Researcher: The target is a type II toxin-antitoxin VapC family toxin from a Verrucomicrobiae bacterium: MEGTFRRRIDEGNPVGDMTLIDTNILIDIWTQDPNWYQWSSGEFGNCLAAGEVAINPVIAAELSLGFSSETDFQSALALANLIRLDLPFGASFRAGEAYKIYRKRGGRKTSTLPDFFIGAHAELSGIPILTRNPSGFQTYFPRVALISPKLVPAPETTRP

The starting binder is this nanobody: QVQLQESGGGLVQAGGSLRLSCTYSGQTYYQVQEGWFRQAPGKERETVATIYDENDPTQYADAVKGRFTISRDNAKDTVYLEMNSLKPEDTAVYYCASLVLLSSNLFKINWGQGTQVTVSS

The predicted pose of the binder on its target:
């Protein structure tokens, strides 16, 4: 659990490049998605080579849907060498603000969306997000750096 | 069901080398992620090395970096762990593991039975 390498930023000694990944990145890789596998696996590998790749409890909960036991789930996370970050409490208000904006724009979900917690976490912590679906993060968290496709993803016919 | 078979363990003197093999058999539709774990007596199982597809870098526990190398031969359905400069603290049961896609977004980890590695001084 605490076996991950990590360096504090000091003058001239930067913390390693850490990236928070969107759930779909790992799902693309693990399911060998016919449209997104190459992009997601390539960018995931680039992030691992550059530093650390992290998830938080929201992302972990979404990933867990594919497993029937907690033991298998924890083993899969270990195989993927992911850093497990707590969701900072300080992200809560910003996630709620994003939800208010979403509702004002006509959003129809009646509860805070997982992506708002992910975006708020990244914003508070100053770390980029790896995602193939940048538009929501661009809209609600414009100051968060994104590692994403340059253009909006292709039409629905390219999804598995 | 997927079956994993480790081989190559044994007794070796400190400074020596071993190569572990993990061969997969049975149904292995979507085997994208493999790794080696180890468990020493009285300790929890720990990750040693992991390997992904061709685009992802291999990863190693700090304790084995520079000494161990993980590789995969897809033609033989086999994952290897080359262990060099072995130390007594490397003594453990070594397990291979594979993440498998069972069906639409359902995953399972399959484990081998383990192979004993003993490093004497």
């Amino acid at each position: 659990m605490e076996g991950t390498f990590r360096r504090r930023i000091d003058e001239g000694n930067p913390v390693g490049d850490m990236t928070l990944i969107d759930t779909n990145i790992l799902i693309d890789i693990w399911t060998q998605d016919p449209n997104w596998y190459q992009w997601s696996s390539g960018e995931f590998g680039n992030c691992l080579a550059a530093g650390e790749v992290a998830i938080n409890p929201v992302i972990a909960a979404e990933l867990s849907l594919g497993f029937s036991s907690e033991t298998d789930f924890q083993s899969a996370l270990a195989l993927a060498n992911l850093i497990r970050l707590d969701l900072p409490f300080g992200a809560s208000f910003r996630a709620g603000e994003a939800y208010k904006i979403y509702r004002k724009r006509g959003g129809r979900k009646t509860s805070t969306l997982p992506d708002f917690f992910i975006g708020a976490h990244a914003e508070l912590s100053g770390i980029p997000i790896l995602t193939r679906n940048p538009s929501g993060f661009q809209t609600y968290f414009p100051r968060v750096a994104l590692i994403s496709p340059k253009l909006v993803p292709a039409p629905e016919t390219t999804r598995p | 069901q997927v079956q994993l078979q480790e081989s190559g363990g044994g007794l070796v003197q400190a400074g020596g080398s071993l190569r572990l093999s993990c061969t997969y058999s049975g149904q292995t539709y979507y085997q994208v992620q493999e790794g080696w774990f180890r468990q020493a007596p009285g300790k929890e199982r720990e990750t040693v090395a992991t390997i992904y597809d061709e685009n992802d870098p291999t990863q190693y526990a700090d304790a084995v970096k520079g000494r161990f190398t993980i590789s995969r031969d897809n033609a033989k359905d086999t994952v290897y762990l080359e262990m060099n400069s072995l130390k007594p603290e490397d003594t453990a049961v070594y397990y291979c593991a594979s993440l498998v896609l069972l069906s639409s977004n359902l995953f399972k980890i399959n484990w081998g039975q383990g192979t004993q590695v003993t490093v004497s001084s």

How does it sit?

Modeller: Numbering sequentially along each chain, its CDR3 loop covers target Trp30, Thr31, Gly66 and Phe67 and reaches Asp72, Ser75 and Ala76. CDR1, CDR2 and framework Phe37 gather around target Leu79, while CDR2 also meets target Phe44 and Leu48. All structures and effects here come from computation, and none has been confirmed by experiment.

Researcher: In CDR2, Tyr52 rests on target Phe44, Leu48 and Ala80, hydrogen-bonding to Ala80's backbone. In CDR3, Phe107 contacts target Trp30, Thr31, Gly66 and Phe67. Does Tyr52Thr/Phe107Tyr reduce binding?

Modeller: Yes, the prediction is that it does. Tyr107 keeps the old contacts, while Thr52 has no lasting partner. Losing the ring at 52 is the likelier cause, though this step cannot separate the two.

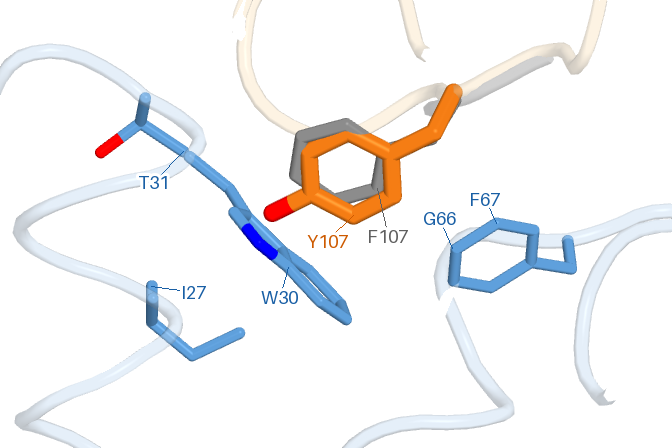
Phe107Tyr beside target Trp30, Thr31, Gly66 and Phe67, with the old side chain gray, the new one orange and target residues blue. Here and below, any dashes link polar atoms that lie close in one sampled model; the discussion ignores those that don't recur across predictions.

Researcher: CDR3's Ile109 lies against target Asp72, Ser75 and Ala76. Tell me whether Ile109Arg gains or loses affinity.

Modeller: It loses a great deal of predicted affinity, and no reliable pose emerges. Despite the nearby aspartate, this spot probably needs a nonpolar side chain.

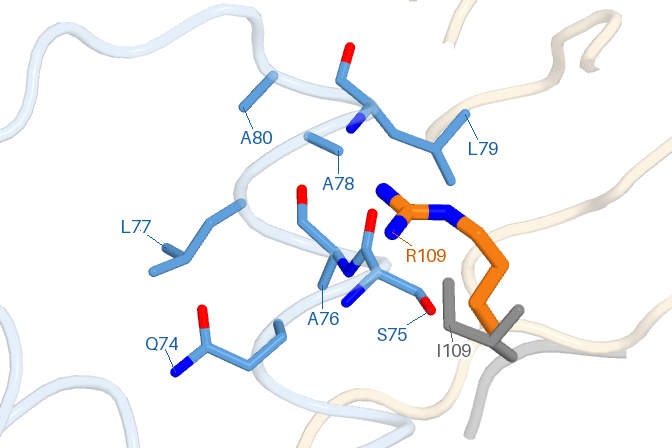
Ile109Arg laid onto the earlier pose, near target Ser75, Ala76 and Leu79.

Researcher: CDR2's Asp53 hydrogen-bonds to target Tyr37, and CDR3's Leu99 touches target Trp30 and Phe67. Is Asp53Ser/Leu99Arg going to bind worse?

Modeller: Yes, far worse in the model, with no dependable pose. Burying a charge against two aromatic rings could be costly, but shortening Asp53 may contribute too.

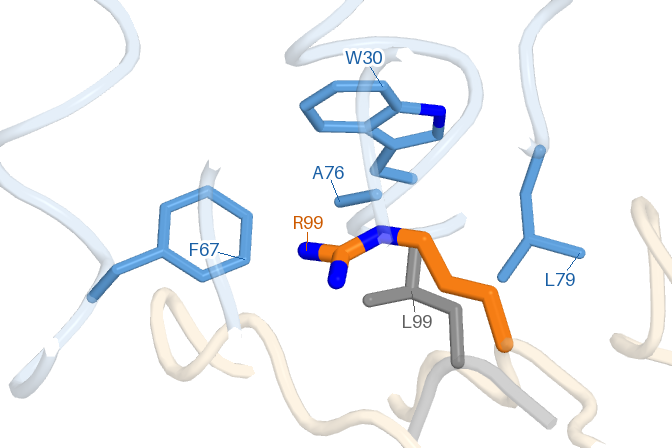
Leu99Arg with target Trp30, Phe67, Ala76 and Leu79.

Researcher: In CDR2, Glu54 has no stable contact, and Pro57 sits on target Gly45 and Leu48. Rate Glu54Lys/Pro57Phe as positive, negative or null for affinity.

Modeller: Positive, by prediction, so this becomes the parent sequence. Lys54 reaches target Tyr37, and Phe57 covers target Met1 and Gly45. Binder Asp53 gains a hydrogen bond to target Gln32, while binder Gln33 loses one to Trp30. Broader packing may explain the gain, but neither replacement can be credited alone.

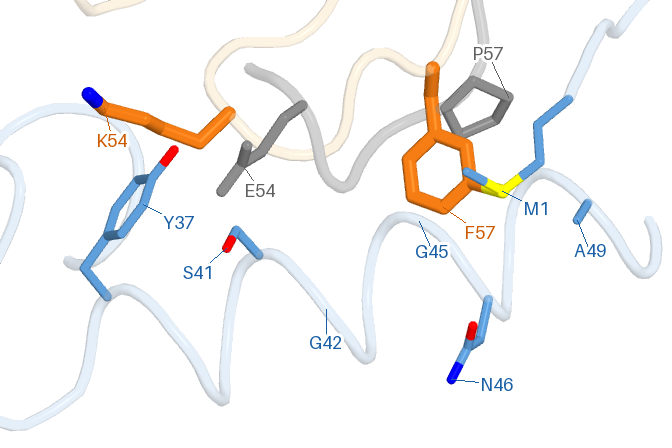
Glu54Lys/Pro57Phe near target Met1, Tyr37 and Gly45.

Researcher: Gly35, in CDR1, only grazes target Leu79. Does Gly35Gln reduce binding?

Modeller: Yes, predicted binding falls sharply, and the pose becomes uncertain. Glycine probably leaves room for Leu79 that a side chain would take up.

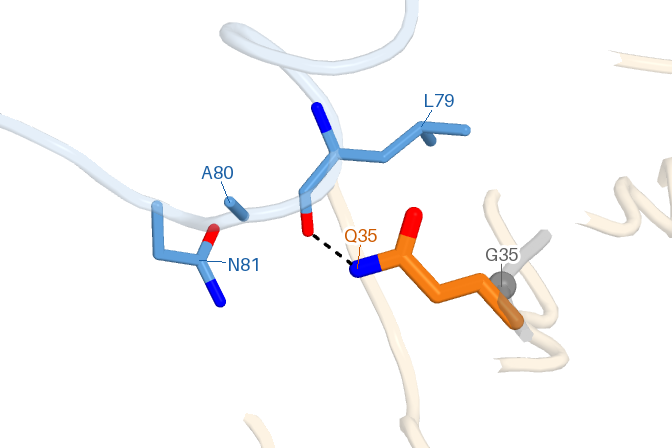
Gly35Gln beside target Leu79, Ala80 and Asn81.

Researcher: Take that same glycine, plus Lys54, which leans on target Tyr37. Does Gly35Val/Lys54His gain or lose affinity?

Modeller: It is expected to lose heavily, again without a trustworthy pose. Crowding at 35 would fit, although the histidine's share is unknown.

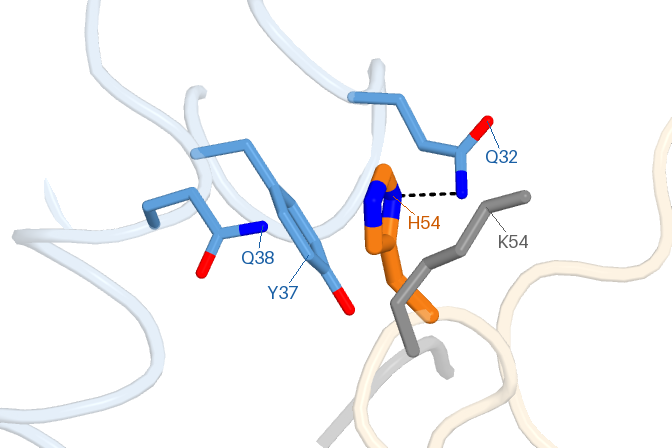
Lys54His with target Gln32, Tyr37 and Gln38.

Researcher: Phe107 spans target Trp30, Thr31, Gly66 and Phe67, with a backbone hydrogen bond to Gly66. Will Phe107Val bind worse?

Modeller: Yes, it is modelled as worse. Valine keeps that bond and the Phe67 contact but leaves Trp30 and Thr31. The pose shifts, and a new salt bridge from binder Lys108 to target Asp72 does not compensate. The ring's breadth seems to matter.

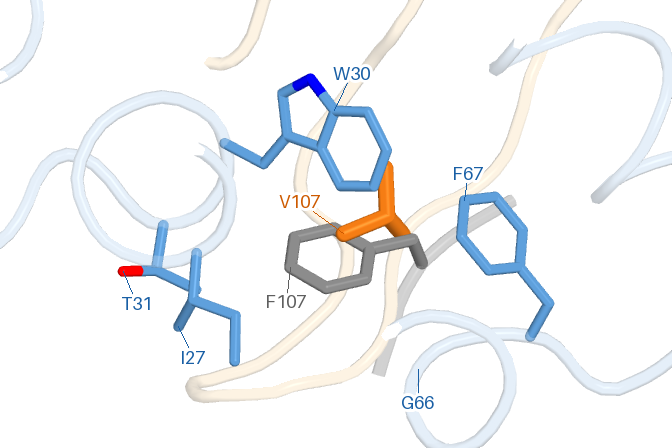
Phe107Val among target Trp30, Thr31, Gly66 and Phe67.

Researcher: CDR2's Asn55 hydrogen-bonds to target Ser41. How would you rate Asn55Tyr?

Modeller: Null, most likely, for predicted affinity. Tyr55 finds no steady partner, and Lys54 leaves target Tyr37, so these contacts appear dispensable. The parent sequence stays.

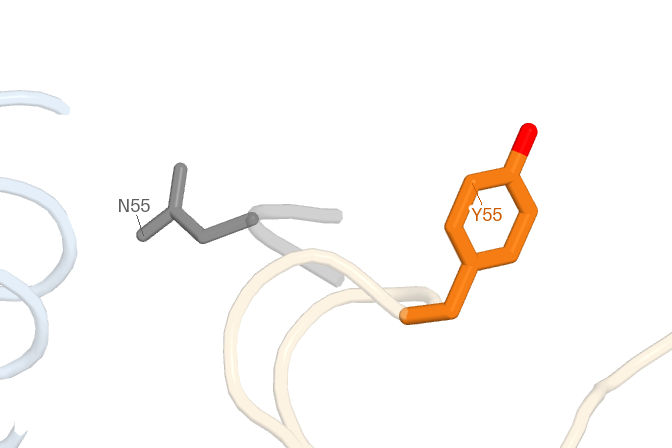
Asn55Tyr with the old binder laid onto the new pose, and no target residue close enough to draw.

Researcher: CDR1's Val32 rests on target Trp30, and CDR3's Asn105 skims target Ile27, Thr31 and Gly66. Does Val32Thr/Asn105Arg reduce binding?

Modeller: No, it increases computed binding and becomes the parent sequence. Thr32 keeps Trp30 and adds target Gln32, while Arg105 settles against Ile27. Binder Gln33 regains its bond to Trp30, and Ile109's backbone bonds to target Asp72. Threonine may suit this partly polar edge, but the replacements' effects are entangled.

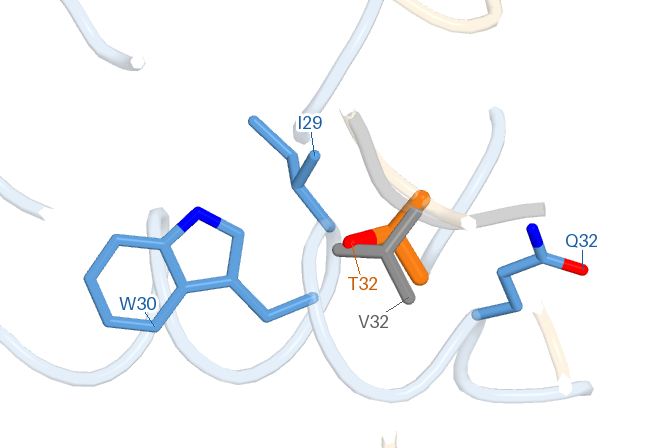
Val32Thr beside target Ile29, Trp30 and Gln32.

Researcher: With Arg105 now against target Ile27, tell me whether Arg105His gains or loses affinity.

Modeller: Neither; predicted affinity is about unchanged. Histidine only brushes target Ile27, Thr31 and Gly66, suggesting that arginine's packing is not essential. The parent sequence keeps Arg105.

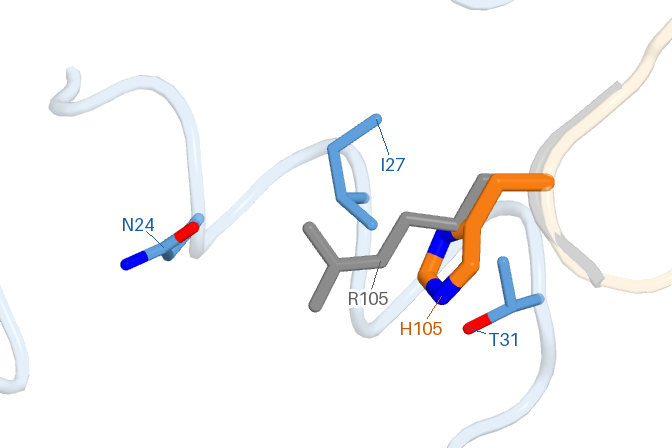
Arg105His near target Asn24, Ile27 and Thr31.

Researcher: In CDR3, Ser98 scarcely meets target Leu79, and Ser104 scarcely meets target Thr31. Is Ser98Gln/Ser104Gln going to bind worse?

Modeller: No, about equally in the model. Both glutamines remain marginal contacts, so their extra length apparently adds little. Neither is kept.

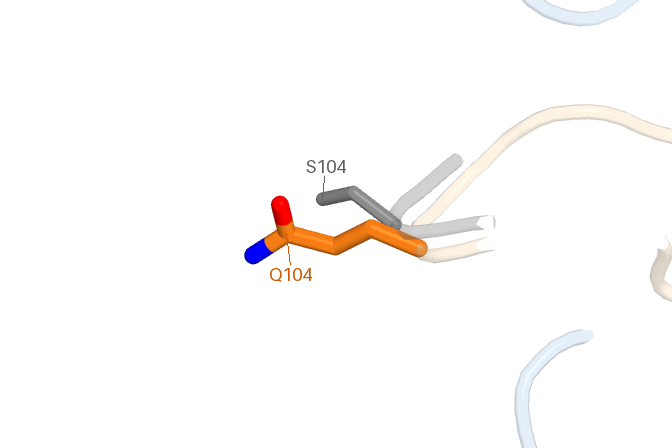
Ser104Gln, with no target residue near enough to show.

Researcher: In CDR1, Gln31's backbone hydrogen-bonds to target Gln32, and Gly35 sits just off target Leu79. Rate Gln31Asp/Gly35Ile.

Modeller: Strongly negative, as computed. Asp31 retains the bond. Ile35 does contact Leu79, but binder Thr50 loses Leu79, Phe37 loses target Ala78, and Gln33 loses target Ala80. Isoleucine seems to wedge the surfaces apart, consistent with the other replacements at 35, though an effect of Asp31 is not excluded.

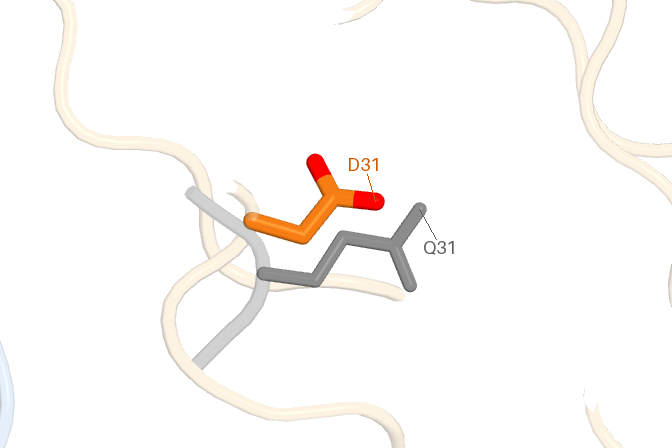
Gln31Asp, with no target residue within drawing range.

Researcher: Tyr52 contacts target Phe44 and Leu48 and bonds to Ala80's backbone, while CDR3's Leu101 touches target Thr31. Does Tyr52Trp/Leu101Trp reduce binding?

Modeller: No, predicted binding holds, and the parent sequence stands. Trp52 gives up that bond but lies against target Ile29, Phe44 and Ala80, and Trp101 stays on Thr31. A large ring at 52 may matter more than the hydroxyl.

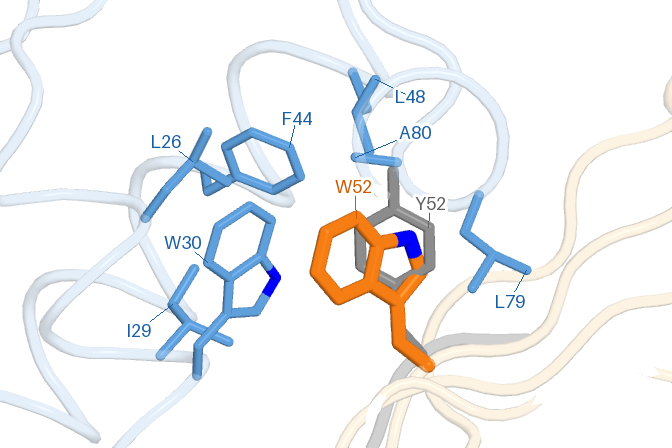
Tyr52Trp among target Ile29, Phe44, Leu48 and Ala80.

Researcher: CDR1's Tyr30 makes only slight contact with target Gln32. Does Tyr30Arg gain or lose affinity?

Modeller: Neither, by prediction, so it is not carried forward. Arginine lies along Gln32 and hydrogen-bonds to target Thr31's backbone. Perhaps those contacts merely repay the cost of displacing water.

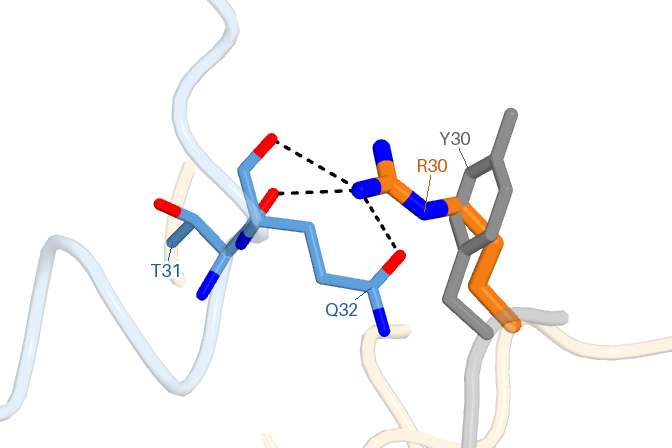
Tyr30Arg beside target Thr31 and Gln32.

Researcher: Ile109 lies on target Asp72, Ser75 and Ala76, with its backbone bonded to Asp72. Will Ile109Met bind worse?

Modeller: No, better in the model, making it the parent sequence. Methionine keeps those contacts and reaches target Leu79. Binder Thr50 also gains hydrogen bonds to Leu79's backbone and target Asn81, while Gln59 loses its bond to Asn81. A flexible nonpolar chain probably fills this space without arginine's burden of charge.

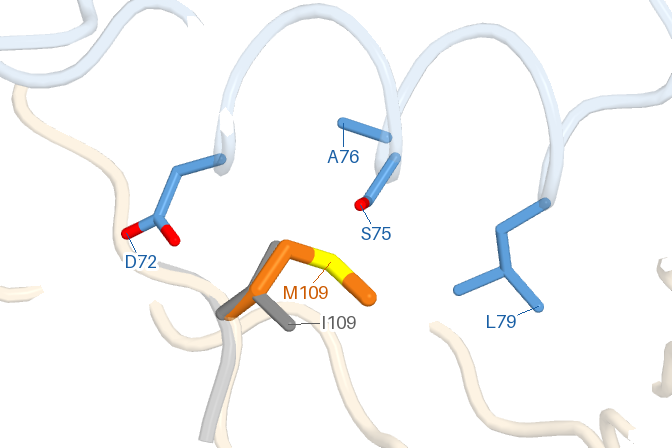
Ile109Met against target Asp72, Ser75, Ala76 and Leu79.

Researcher: CDR3's Lys108 hardly touches target Asp72. Rate Lys108Arg for affinity.

Modeller: Negative, according to the prediction. Arginine is just as loosely engaged. Binder Thr47 and Thr50 lose hydrogen bonds to target Ala78 and Asn81 while picking up target Phe5. The local contacts do not explain why.

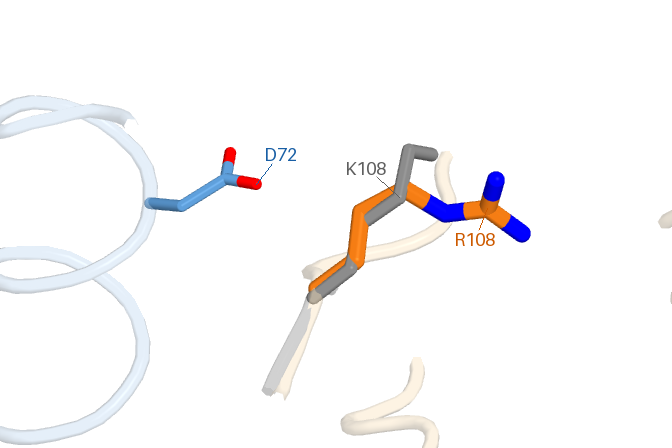
Lys108Arg near target Asp72.

Researcher: Which design is best overall?

Modeller: The one carrying Val32Thr/Glu54Lys/Pro57Phe/Asn105Arg/Ile109Met, with a confidently modelled interface and far better predicted binding than the start: QVQLQESGGGLVQAGGSLRLSCTYSGQTYYQTQEGWFRQAPGKERETVATIYDKNDFTQYADAVKGRFTISRDNAKDTVYLEMNSLKPEDTAVYYCASLVLLSSRLFKMNWGQGTQVTVSS

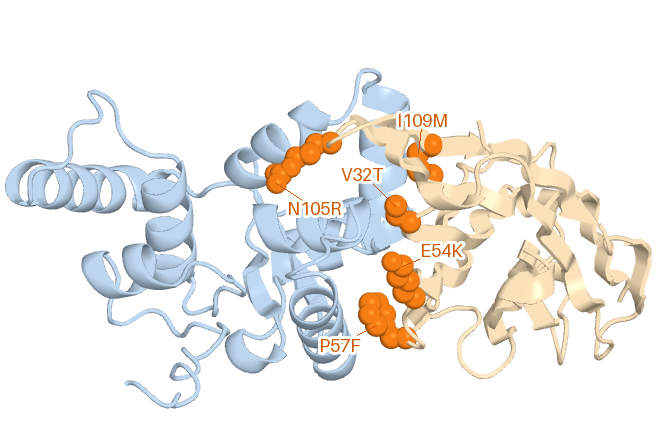
The final complex, with the target pale blue, the binder pale orange and side chains that differ from the start as orange spheres.

Researcher: What does this target want from a binder?

Modeller: The predictions favor nonpolar coverage of target Trp30, Phe67 and Leu79. On the binder, that means an aromatic ring at 107, methionine at 109, probably leucine at 99, and glycine at 35 to leave Leu79 room. Position 52 appears to need a large aromatic against target Phe44. Binder Gln33 and Thr50 supply hydrogen bonds around Leu79, and the pairs Lys54 with Phe57 and Thr32 with Arg105 are favored as pairs.

Binder positions 30, 55, 98, 101, 104 and 105 seem more forgiving. The predictions argue against larger residues at 35, small ones at 107 and probably 52, and arginine at 108, 109 and probably 99.